Substitutions in a minibinder against CsoR

The target is the copper-sensing transcriptional repressor CsoR from the Patescibacteria group.

Target sequence: MKSKKSARTSEKRVLHRIKIARGHLNTVLKMAEEGRYCIDVINQSRAVQNALKEADYLILKNHLETCVVDFIKQGKTKTSVEEVMKVFKNNR

Starting binder sequence: SEARRALREIAREVRRALREARRKLPRREFRRFRRAARRVLRALDRYIRDGKVANLFIALMALERAMDYVEENEDIFDFLDEKGDELGSIAEAQ

Here is the predicted structure of the unmutated complex.
């Protein structure tokens, strides 16, 4: 059965954010090659940095969600805050 | 141009999603979605006026952010995901 938020959605969205950042960076390169005003280039460069941060956030969010799911699937008879925190600490 | 016509259609569809989100989302989440959706619309309008391709990538990221606020509404989410694919194809062609 398909999830309400399918696996394609999570991994596709990471890929999409990276692709958006790549495309935007290509426009920044063209602006720099054309000798566009430095502040305009910097503003667009910062927008690319923010796009990559959005991708990084989603990567981390997906990883943390996977860790929690895997813990539950191991069939532990109890789930406690301490056991979940150990998974975080060991999952470096 | 044909790209501008397609972008105007995407803008109309984003406005439709905004109306649907007003009916379906809790007030706080709707306000967040509305802010992101308005960024999409403003960026598309800028591209139509000035032809600067950077505005299409700004619109793409704003659309991704809008999808964050409708993750639990599969109909709106899937609709916007489809528009993101369409917008991305247009941006790559420029």
């Amino acid at each position: 059965m398909k999830s309400k938020k399918s696996a394609r959605t999570s991994e596709k969205r990471v890929l999409h954010r990276i692709k958006i950042a790549r495309g935007h960076l290509n426009t920044v390169l063209k602006m720099a090659e054309e000798g566009r005003y430095c502040i305009d280039v910097i503003n667009q460069s910062r927008a690319v940095q923010n796009a990559l941060k959005e991708a990084d956030y989603l990567i981390l969010k997906n990883h943390l969600e996977t860790c929690v799911v895997d813990f539950i699937k191991q069939g532990k008879t109890k789930t406690s805050v301490e056991e979940v925190m150990k998974v975080f600490k060991n999952n470096r | 141009s044909e790209a501008r016509r397609a972008l105007r259609e995407i803008a109309r569809e984003v406005r439709r999603a905004l109306r649907e989100a007003r009916r379906k989302l809790p007030r706080r989440e709707f306000r967040r979605f509305r802010r992101a959706a308005r960024r999409v619309l403003r960026a598309l309008d800028r591209y139509i006026r000035d032809g600067k391709v950077a505005n299409l990538f700004i619109a793409l990221m704003a659309l991704e952010r809008a999808m964050d606020y409708v993750e639990e509404n599969e109909d709106i989410f899937d609709f916007l995901d489809e528009k993101g694919d369409e917008l991305g194809s247009i941006a790559e062609a420029q």

Every structure here, and every gain, loss or lack of change in binding, is estimated by computation and has not been measured.

What does R65A/F77L, in the binder's third and fourth helices, do to the starting design?

Result: Predicted binding is greatly reduced, and the starting design stays. Binder Arg65 forms a salt bridge with target Glu54, and binder Phe77 rests against target Arg13. Alanine removes the charge and leucine the flat aromatic face. Either loss could matter, but the variant cannot be placed reliably on the target, so its new contacts are unknown.

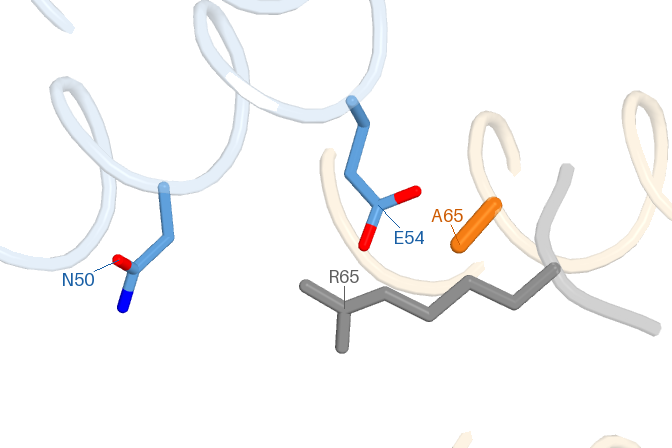
R65A is overlaid on the earlier design's pose near target Asn50 and Glu54, with the old side chain gray, the new one orange and target residues blue. Only one of the repeated predictions is pictured each time, with dashes for its possible hydrogen bonds; only those that persist from model to model count as bonds in the text.

How does the starting design respond to D78Q/D85Y in its fourth helix?

Result: This variant is predicted to bind far worse and is set aside. Neither binder aspartate has a steady contact with the target, and no dependable bound arrangement emerges after the change, so contacts do not explain the loss. Removing negative charge might weaken attraction to a target rich in lysine and arginine.

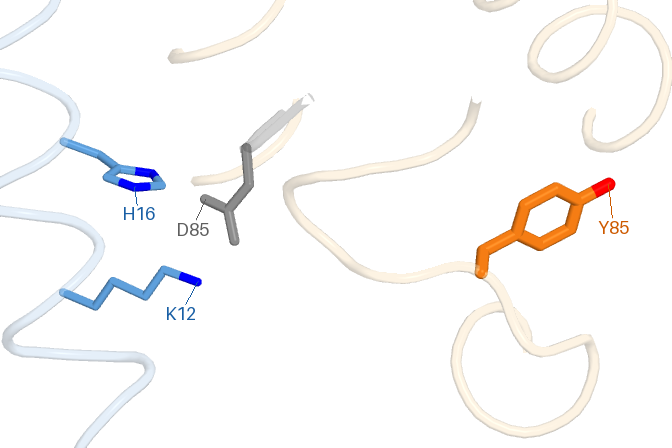
D85Y is overlaid on the earlier design's pose beside target Lys12 and His16.

What follows from F57W/D85E, in the third and fourth helices?

Result: Predicted binding is improved, making this the best design so far. Binder Phe57 lies against target Ile20, Gly23, His24 and Thr27. Tryptophan covers much the same patch and adds hydrogen bonding to the Gly23 backbone and Thr27, although binder Val53 loses its contact with Thr27. A broad ring with an NH group plausibly suits the exposed backbone at a glycine. Binder Glu85 has no steady contact here, but the two substitutions arrive together and neither can take sole credit.

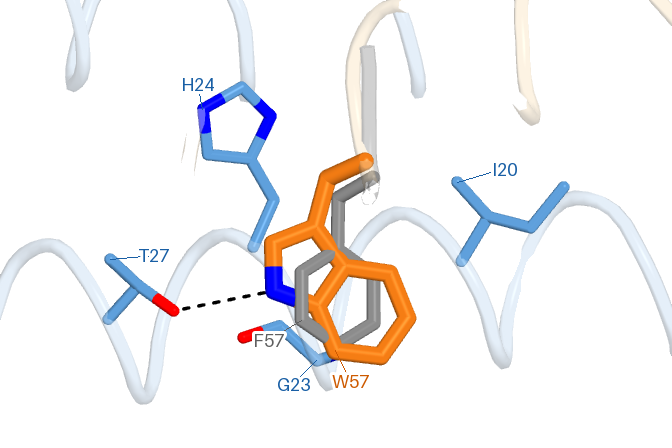
F57W is shown with target Ile20, Gly23, His24 and Thr27.

With F57W/D85E carried forward, what is the effect of M61N/M67A in the third helix?

Result: Predicted binding is sharply reduced, so both methionines stay. Binder Met61 fits among target Arg17, Ile20, Ala51 and Glu54, whereas the shorter, polar asparagine only grazes Ile20, His24 and Ala51. Binder Ala67 hardly reaches target Arg13, against which Met67 rests. Lost nonpolar packing is a likely cause, though the share of each position is unclear.

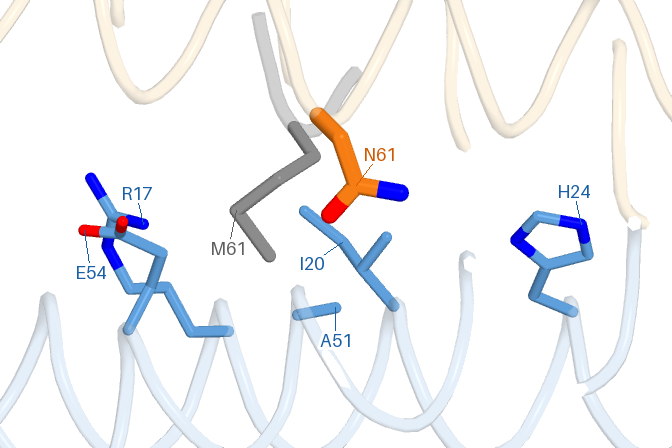
M61N is shown among target Arg17, Ile20, His24, Ala51 and Glu54.

How does W57V, in the third helix, compare with the best design so far?

Result: It is predicted to bind much worse, and Trp57 is kept. The variant has no reliable placement on the target. Valine is small and its side chain cannot form hydrogen bonds, so it probably fails to cover the surface that tryptophan spans from target Ile20 to Thr27.

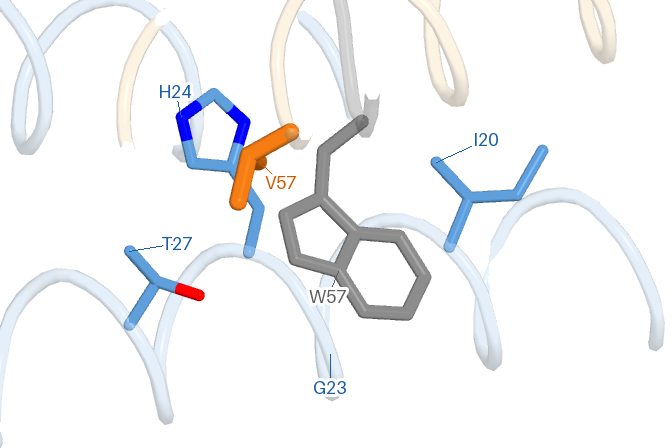
W57V is overlaid on the earlier design's pose at target Ile20, Gly23, His24 and Thr27.

What happens with M61Y/E71R, in the third helix and the loop after it?

Result: Predicted binding is greatly reduced, and neither substitution is kept. With no trustworthy model of this complex, the explanation rests on the old contacts. A rigid tyrosine may not fit where the binder's flexible Met61 sits between target Ile20 and Ala51. Binder Glu71 forms salt bridges with target Arg13 and Lys61, which an arginine would be expected to repel.

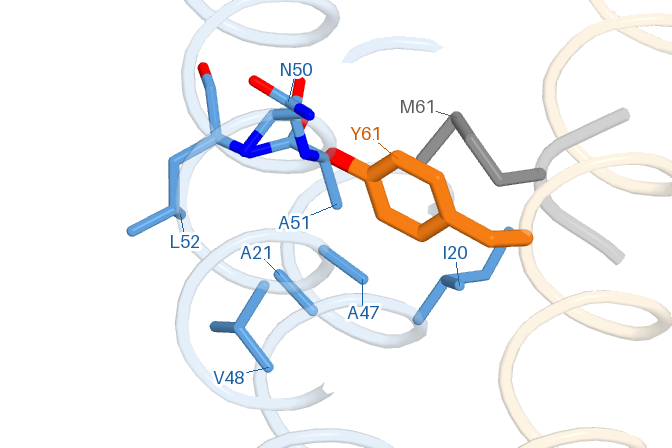
M61Y is overlaid on the earlier design's pose amid target residues including Ile20, Ala47, Val48 and Ala51.

How does the binder fare with W57Y/L60V, both in the third helix?

Result: The variant is predicted to bind worse and is dropped. Binder Tyr57 still lies on target Ile20, Gly23 and His24, but lacks tryptophan's hydrogen bonds to Gly23 and Thr27. Binder Val60 touches target Ile20, as leucine does. Some packing elsewhere disappears, including binder Met61 against target Glu54. The missing hydrogen bonds, the smaller side chains or both may be responsible.

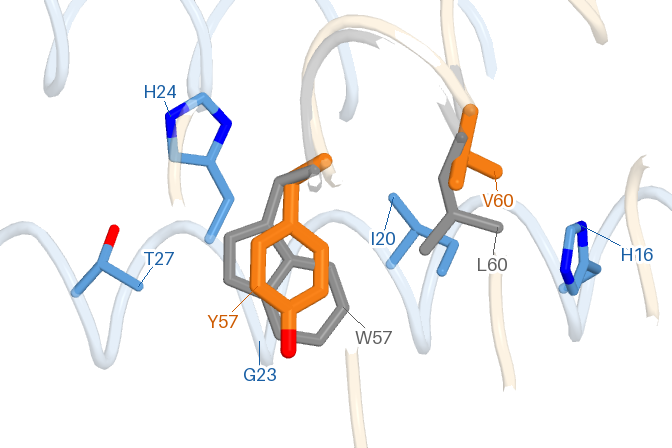
W57Y/L60V is shown with target His16, Ile20, Gly23, His24 and Thr27.

What does G88L do in the fourth helix?

Result: It is predicted to bind better and becomes the best design so far. Binder Gly88 has no steady contact, while leucine reaches target His16 and Lys19. Its nonpolar side chain can lie against the histidine ring and the hydrocarbon stem of the lysine. This added packing probably explains the gain, despite some lost packing between binder Arg65 and target Glu54.

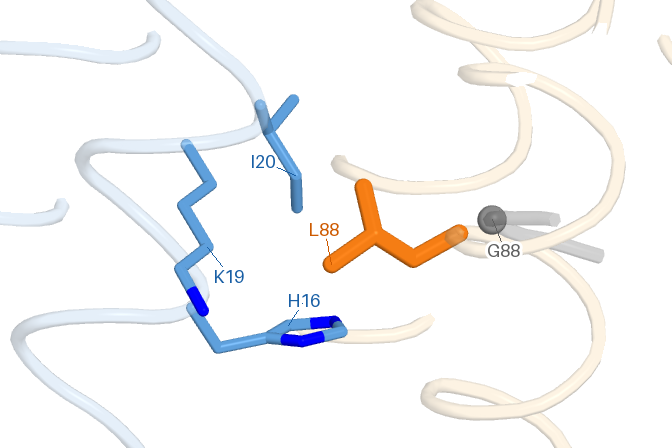
G88L is shown beside target His16, Lys19 and Ile20.

With G88L carried forward too, what comes of E85D/L88K in the same helix?

Result: Predicted binding is reduced, and the pair is discarded. In the best design so far, binder Glu85 now leans on target Lys12 and hydrogen bonds to His16, but the shorter aspartate holds no steady contact in this variant. Binder Lys88 only brushes target His16 and Lys19. It gives up leucine's packing and brings a positive charge near Lys19, both plausible costs.

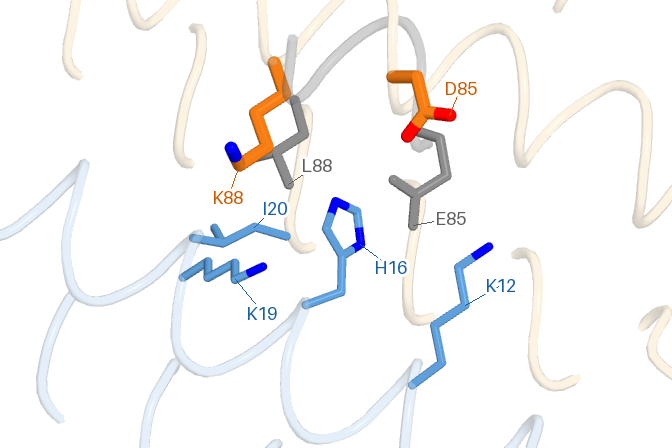
E85D/L88K is shown with target Lys12, His16, Lys19 and Ile20.

What does E85D do alone?

Result: Predicted binding is essentially unchanged, and Glu85 stays. Binder Asp85 trades glutamate's packing and hydrogen bond for a salt bridge with target Lys12. Either acid appears to serve here, which points to L88K as the main cause of the preceding loss.

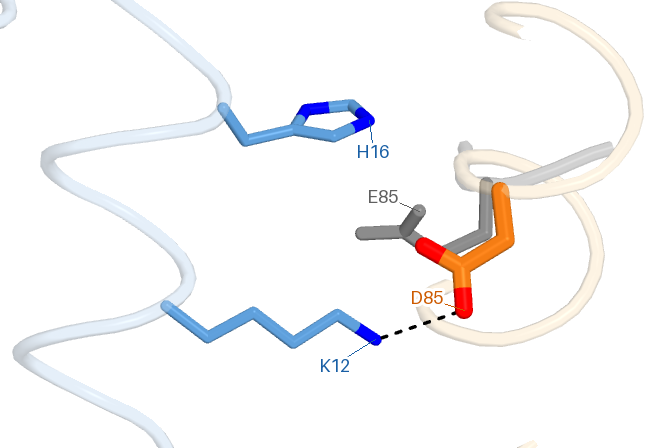
E85D is shown next to target Lys12 and His16.

What about E85V at the same position?

Result: This variant is predicted to bind far worse and is not kept. Valine loses the contact with target Lys12 and scarcely meets His16. The binder also shifts on the target, and its Ala54 and Met61 lose their respective contacts with target Gln44 and Arg17. Together with the aspartate variant, this suggests that an acidic group matters more at position 85 than exact length.

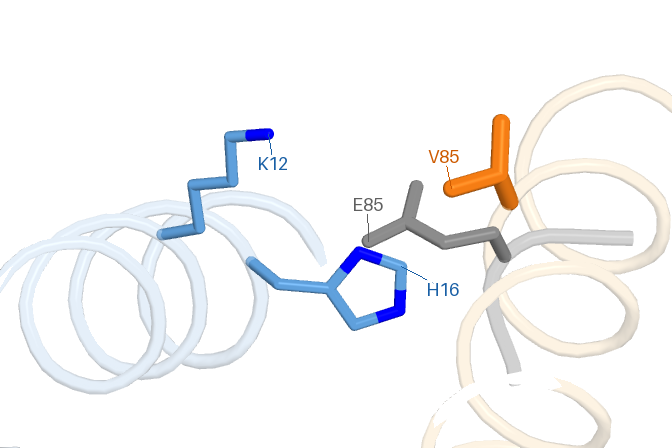
E85V is shown next to target Lys12 and His16.

How does M67Q, in the third helix, affect the design?

Result: It leaves predicted binding about the same, and Met67 is retained. Glutamine has a similar length to methionine and rests against target Arg13 as well, so reach may count for more here than a nonpolar tip. Binder Leu88 loses its contact with target His16 at no evident cost.

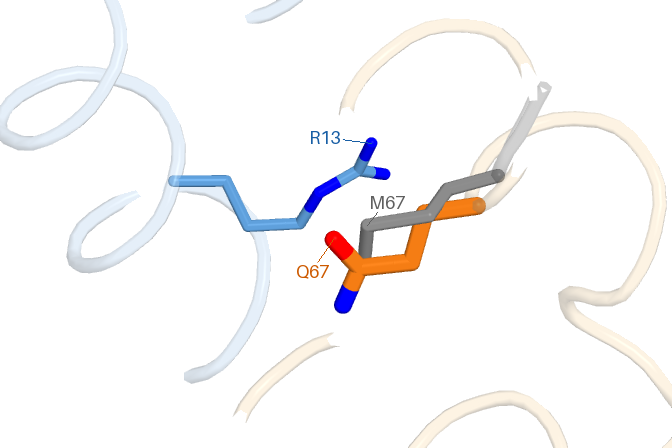
M67Q is shown with target Arg13.

What is the effect of W57Y/L60F in the third helix?

Result: Predicted binding is strongly reduced, and the best design so far stands. Binder Tyr57 again keeps the ring packing without the hydrogen bonds. Binder Phe60 touches target His16 in addition to Ile20, which leucine already meets. Further along, target Arg13 loses its backbone hydrogen bond with binder Glu64 and its salt bridge with binder Glu71, suggesting a disturbance beyond the substituted positions.

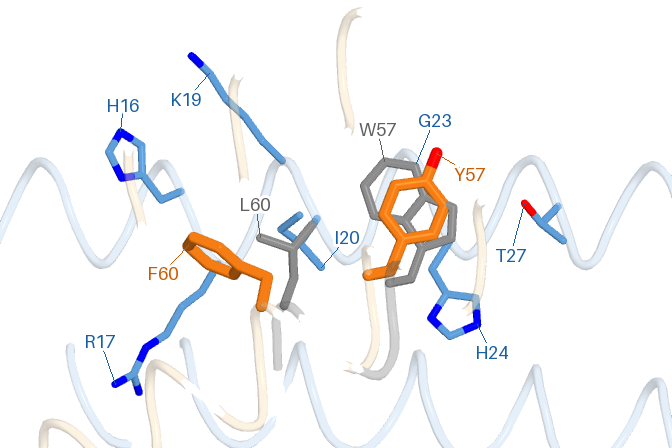
W57Y/L60F is shown with target residues including His16, Ile20, Gly23, His24 and Thr27.

How does L60F behave by itself?

Result: It too is predicted to bind much worse, so Leu60 stays. The ring again touches target His16 and Ile20, and new salt bridges form elsewhere, including binder Glu74 with target Lys5 and binder Glu92 with target Arg22. However, binder Glu64 loses its packing against target Arg17, and binder Glu71 its bridge to target Lys61. The bulkier ring may upset the seating of the third helix, and extra contacts do not guarantee a better prediction.

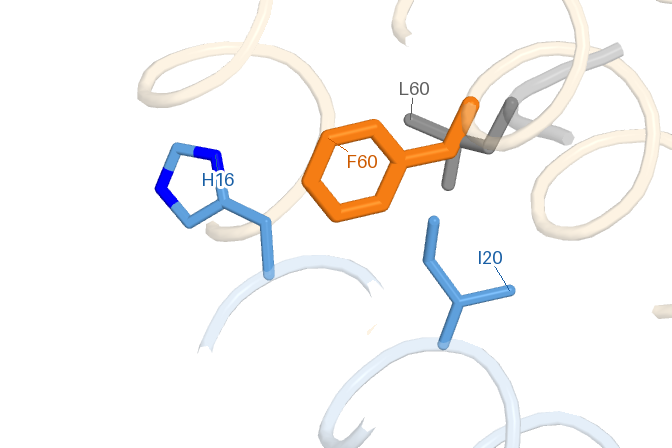
L60F is shown against target His16 and Ile20.

What happens with I58T in the third helix?

Result: Predicted binding is practically unchanged, and the substitution is not adopted. Binder Ile58 only skims target His24 and Gln44, and threonine makes no steady contact, as fits a peripheral position. Some contacts elsewhere vanish, including the hydrogen bond from binder Trp57 to the target's Gly23 backbone, so that bond alone is unlikely to explain tryptophan's value.

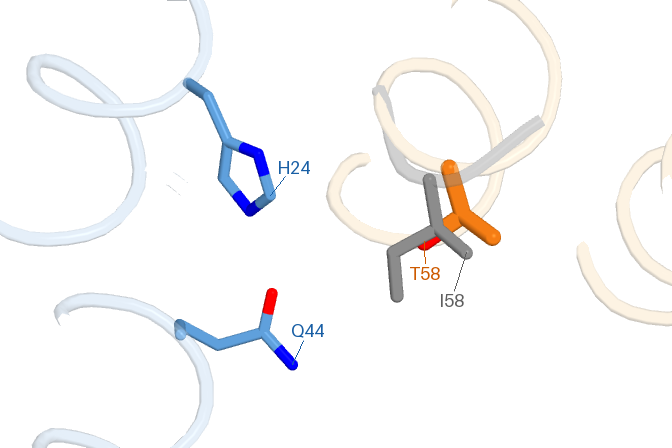
I58T is shown near target His24 and Gln44.

What does L60F/E71D do, in the third helix and the following loop?

Result: The variant is predicted to bind worse and is left behind. Binder Phe60 once more meets target His16 and Ile20, while binder Glu64 loses its packing and salt bridge with target Arg17. The shorter Asp71 lacks glutamate's bridges to target Arg13 and Lys61. Even so, the loss is milder than with L60F alone, a difference the contacts do not readily explain.

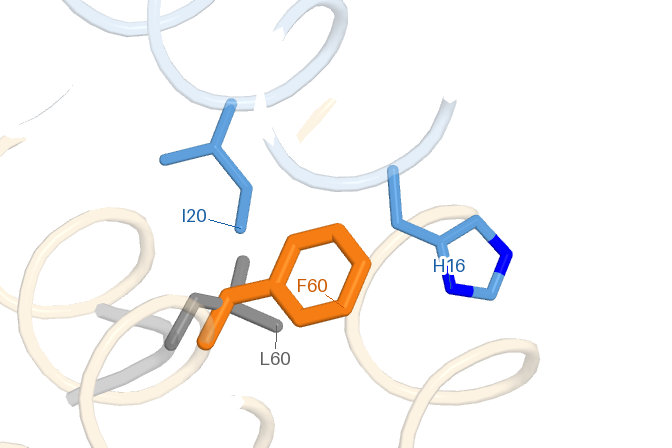
The L60F substitution of this pair is shown with target His16 and Ile20.

How does the design respond to F77K in the fourth helix?

Result: Predicted binding is greatly reduced, and Phe77 remains. No reliable bound structure is obtained. The phenylalanine ring lies against target Arg13, and lysine would replace that flat surface with a like charge. The earlier loss with R65A/F77L is also consistent with a preference for a ring here, though it does not isolate one.

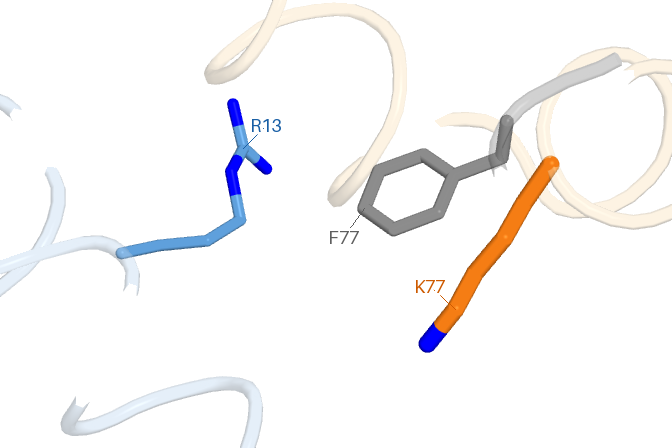
F77K is overlaid on the earlier design's pose beside target Arg13.

The best design overall carries F57W/D85E/G88L. It is predicted to bind far better than the starting design, and its interface is modelled with confidence.

Final binder sequence: SEARRALREIAREVRRALREARRKLPRREFRRFRRAARRVLRALDRYIRDGKVANLWIALMALERAMDYVEENEDIFDFLDEKGEELLSIAEAQ

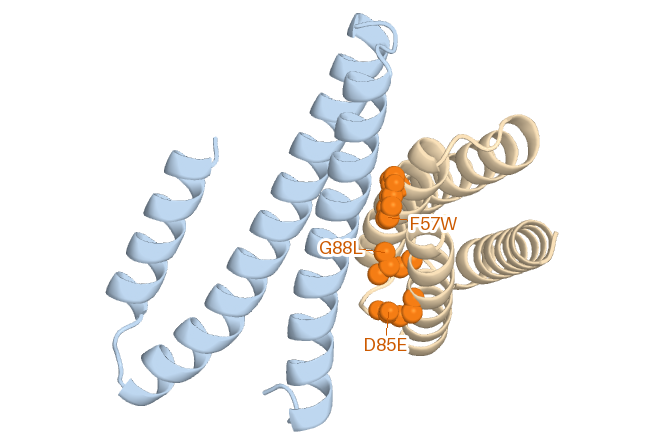
The whole final complex has the target in pale blue, the binder in pale orange and the F57W/D85E/G88L side chains as orange spheres.

Against this target, the predictions favor closely fitted packing around its Ile20, bordered by acidic binder residues facing its basic side chains. On the binder's third helix, that means tryptophan at 57 over target Gly23, His24 and Thr27, leucine at 60, and a flexible, nonpolar methionine at 61, although position 61 is varied only in paired substitutions. Binder Glu64 and Asp68 pair with target Arg13 and Arg17, binder Glu71 with target Arg13 and Lys61, and binder Arg65 with target Glu54, but no variant tests these residues singly.

On the binder's fourth helix, the predictions favor phenylalanine at 77 against target Arg13, either acid at 85 near target Lys12, and leucine at 88 against target His16 and Lys19. Elsewhere they tolerate threonine at binder position 58 and glutamine at 67. They argue against a small side chain at 57, a bulky ring at 60, valine in place of the acid at 85, and a positive charge at 77 or, probably, at 88.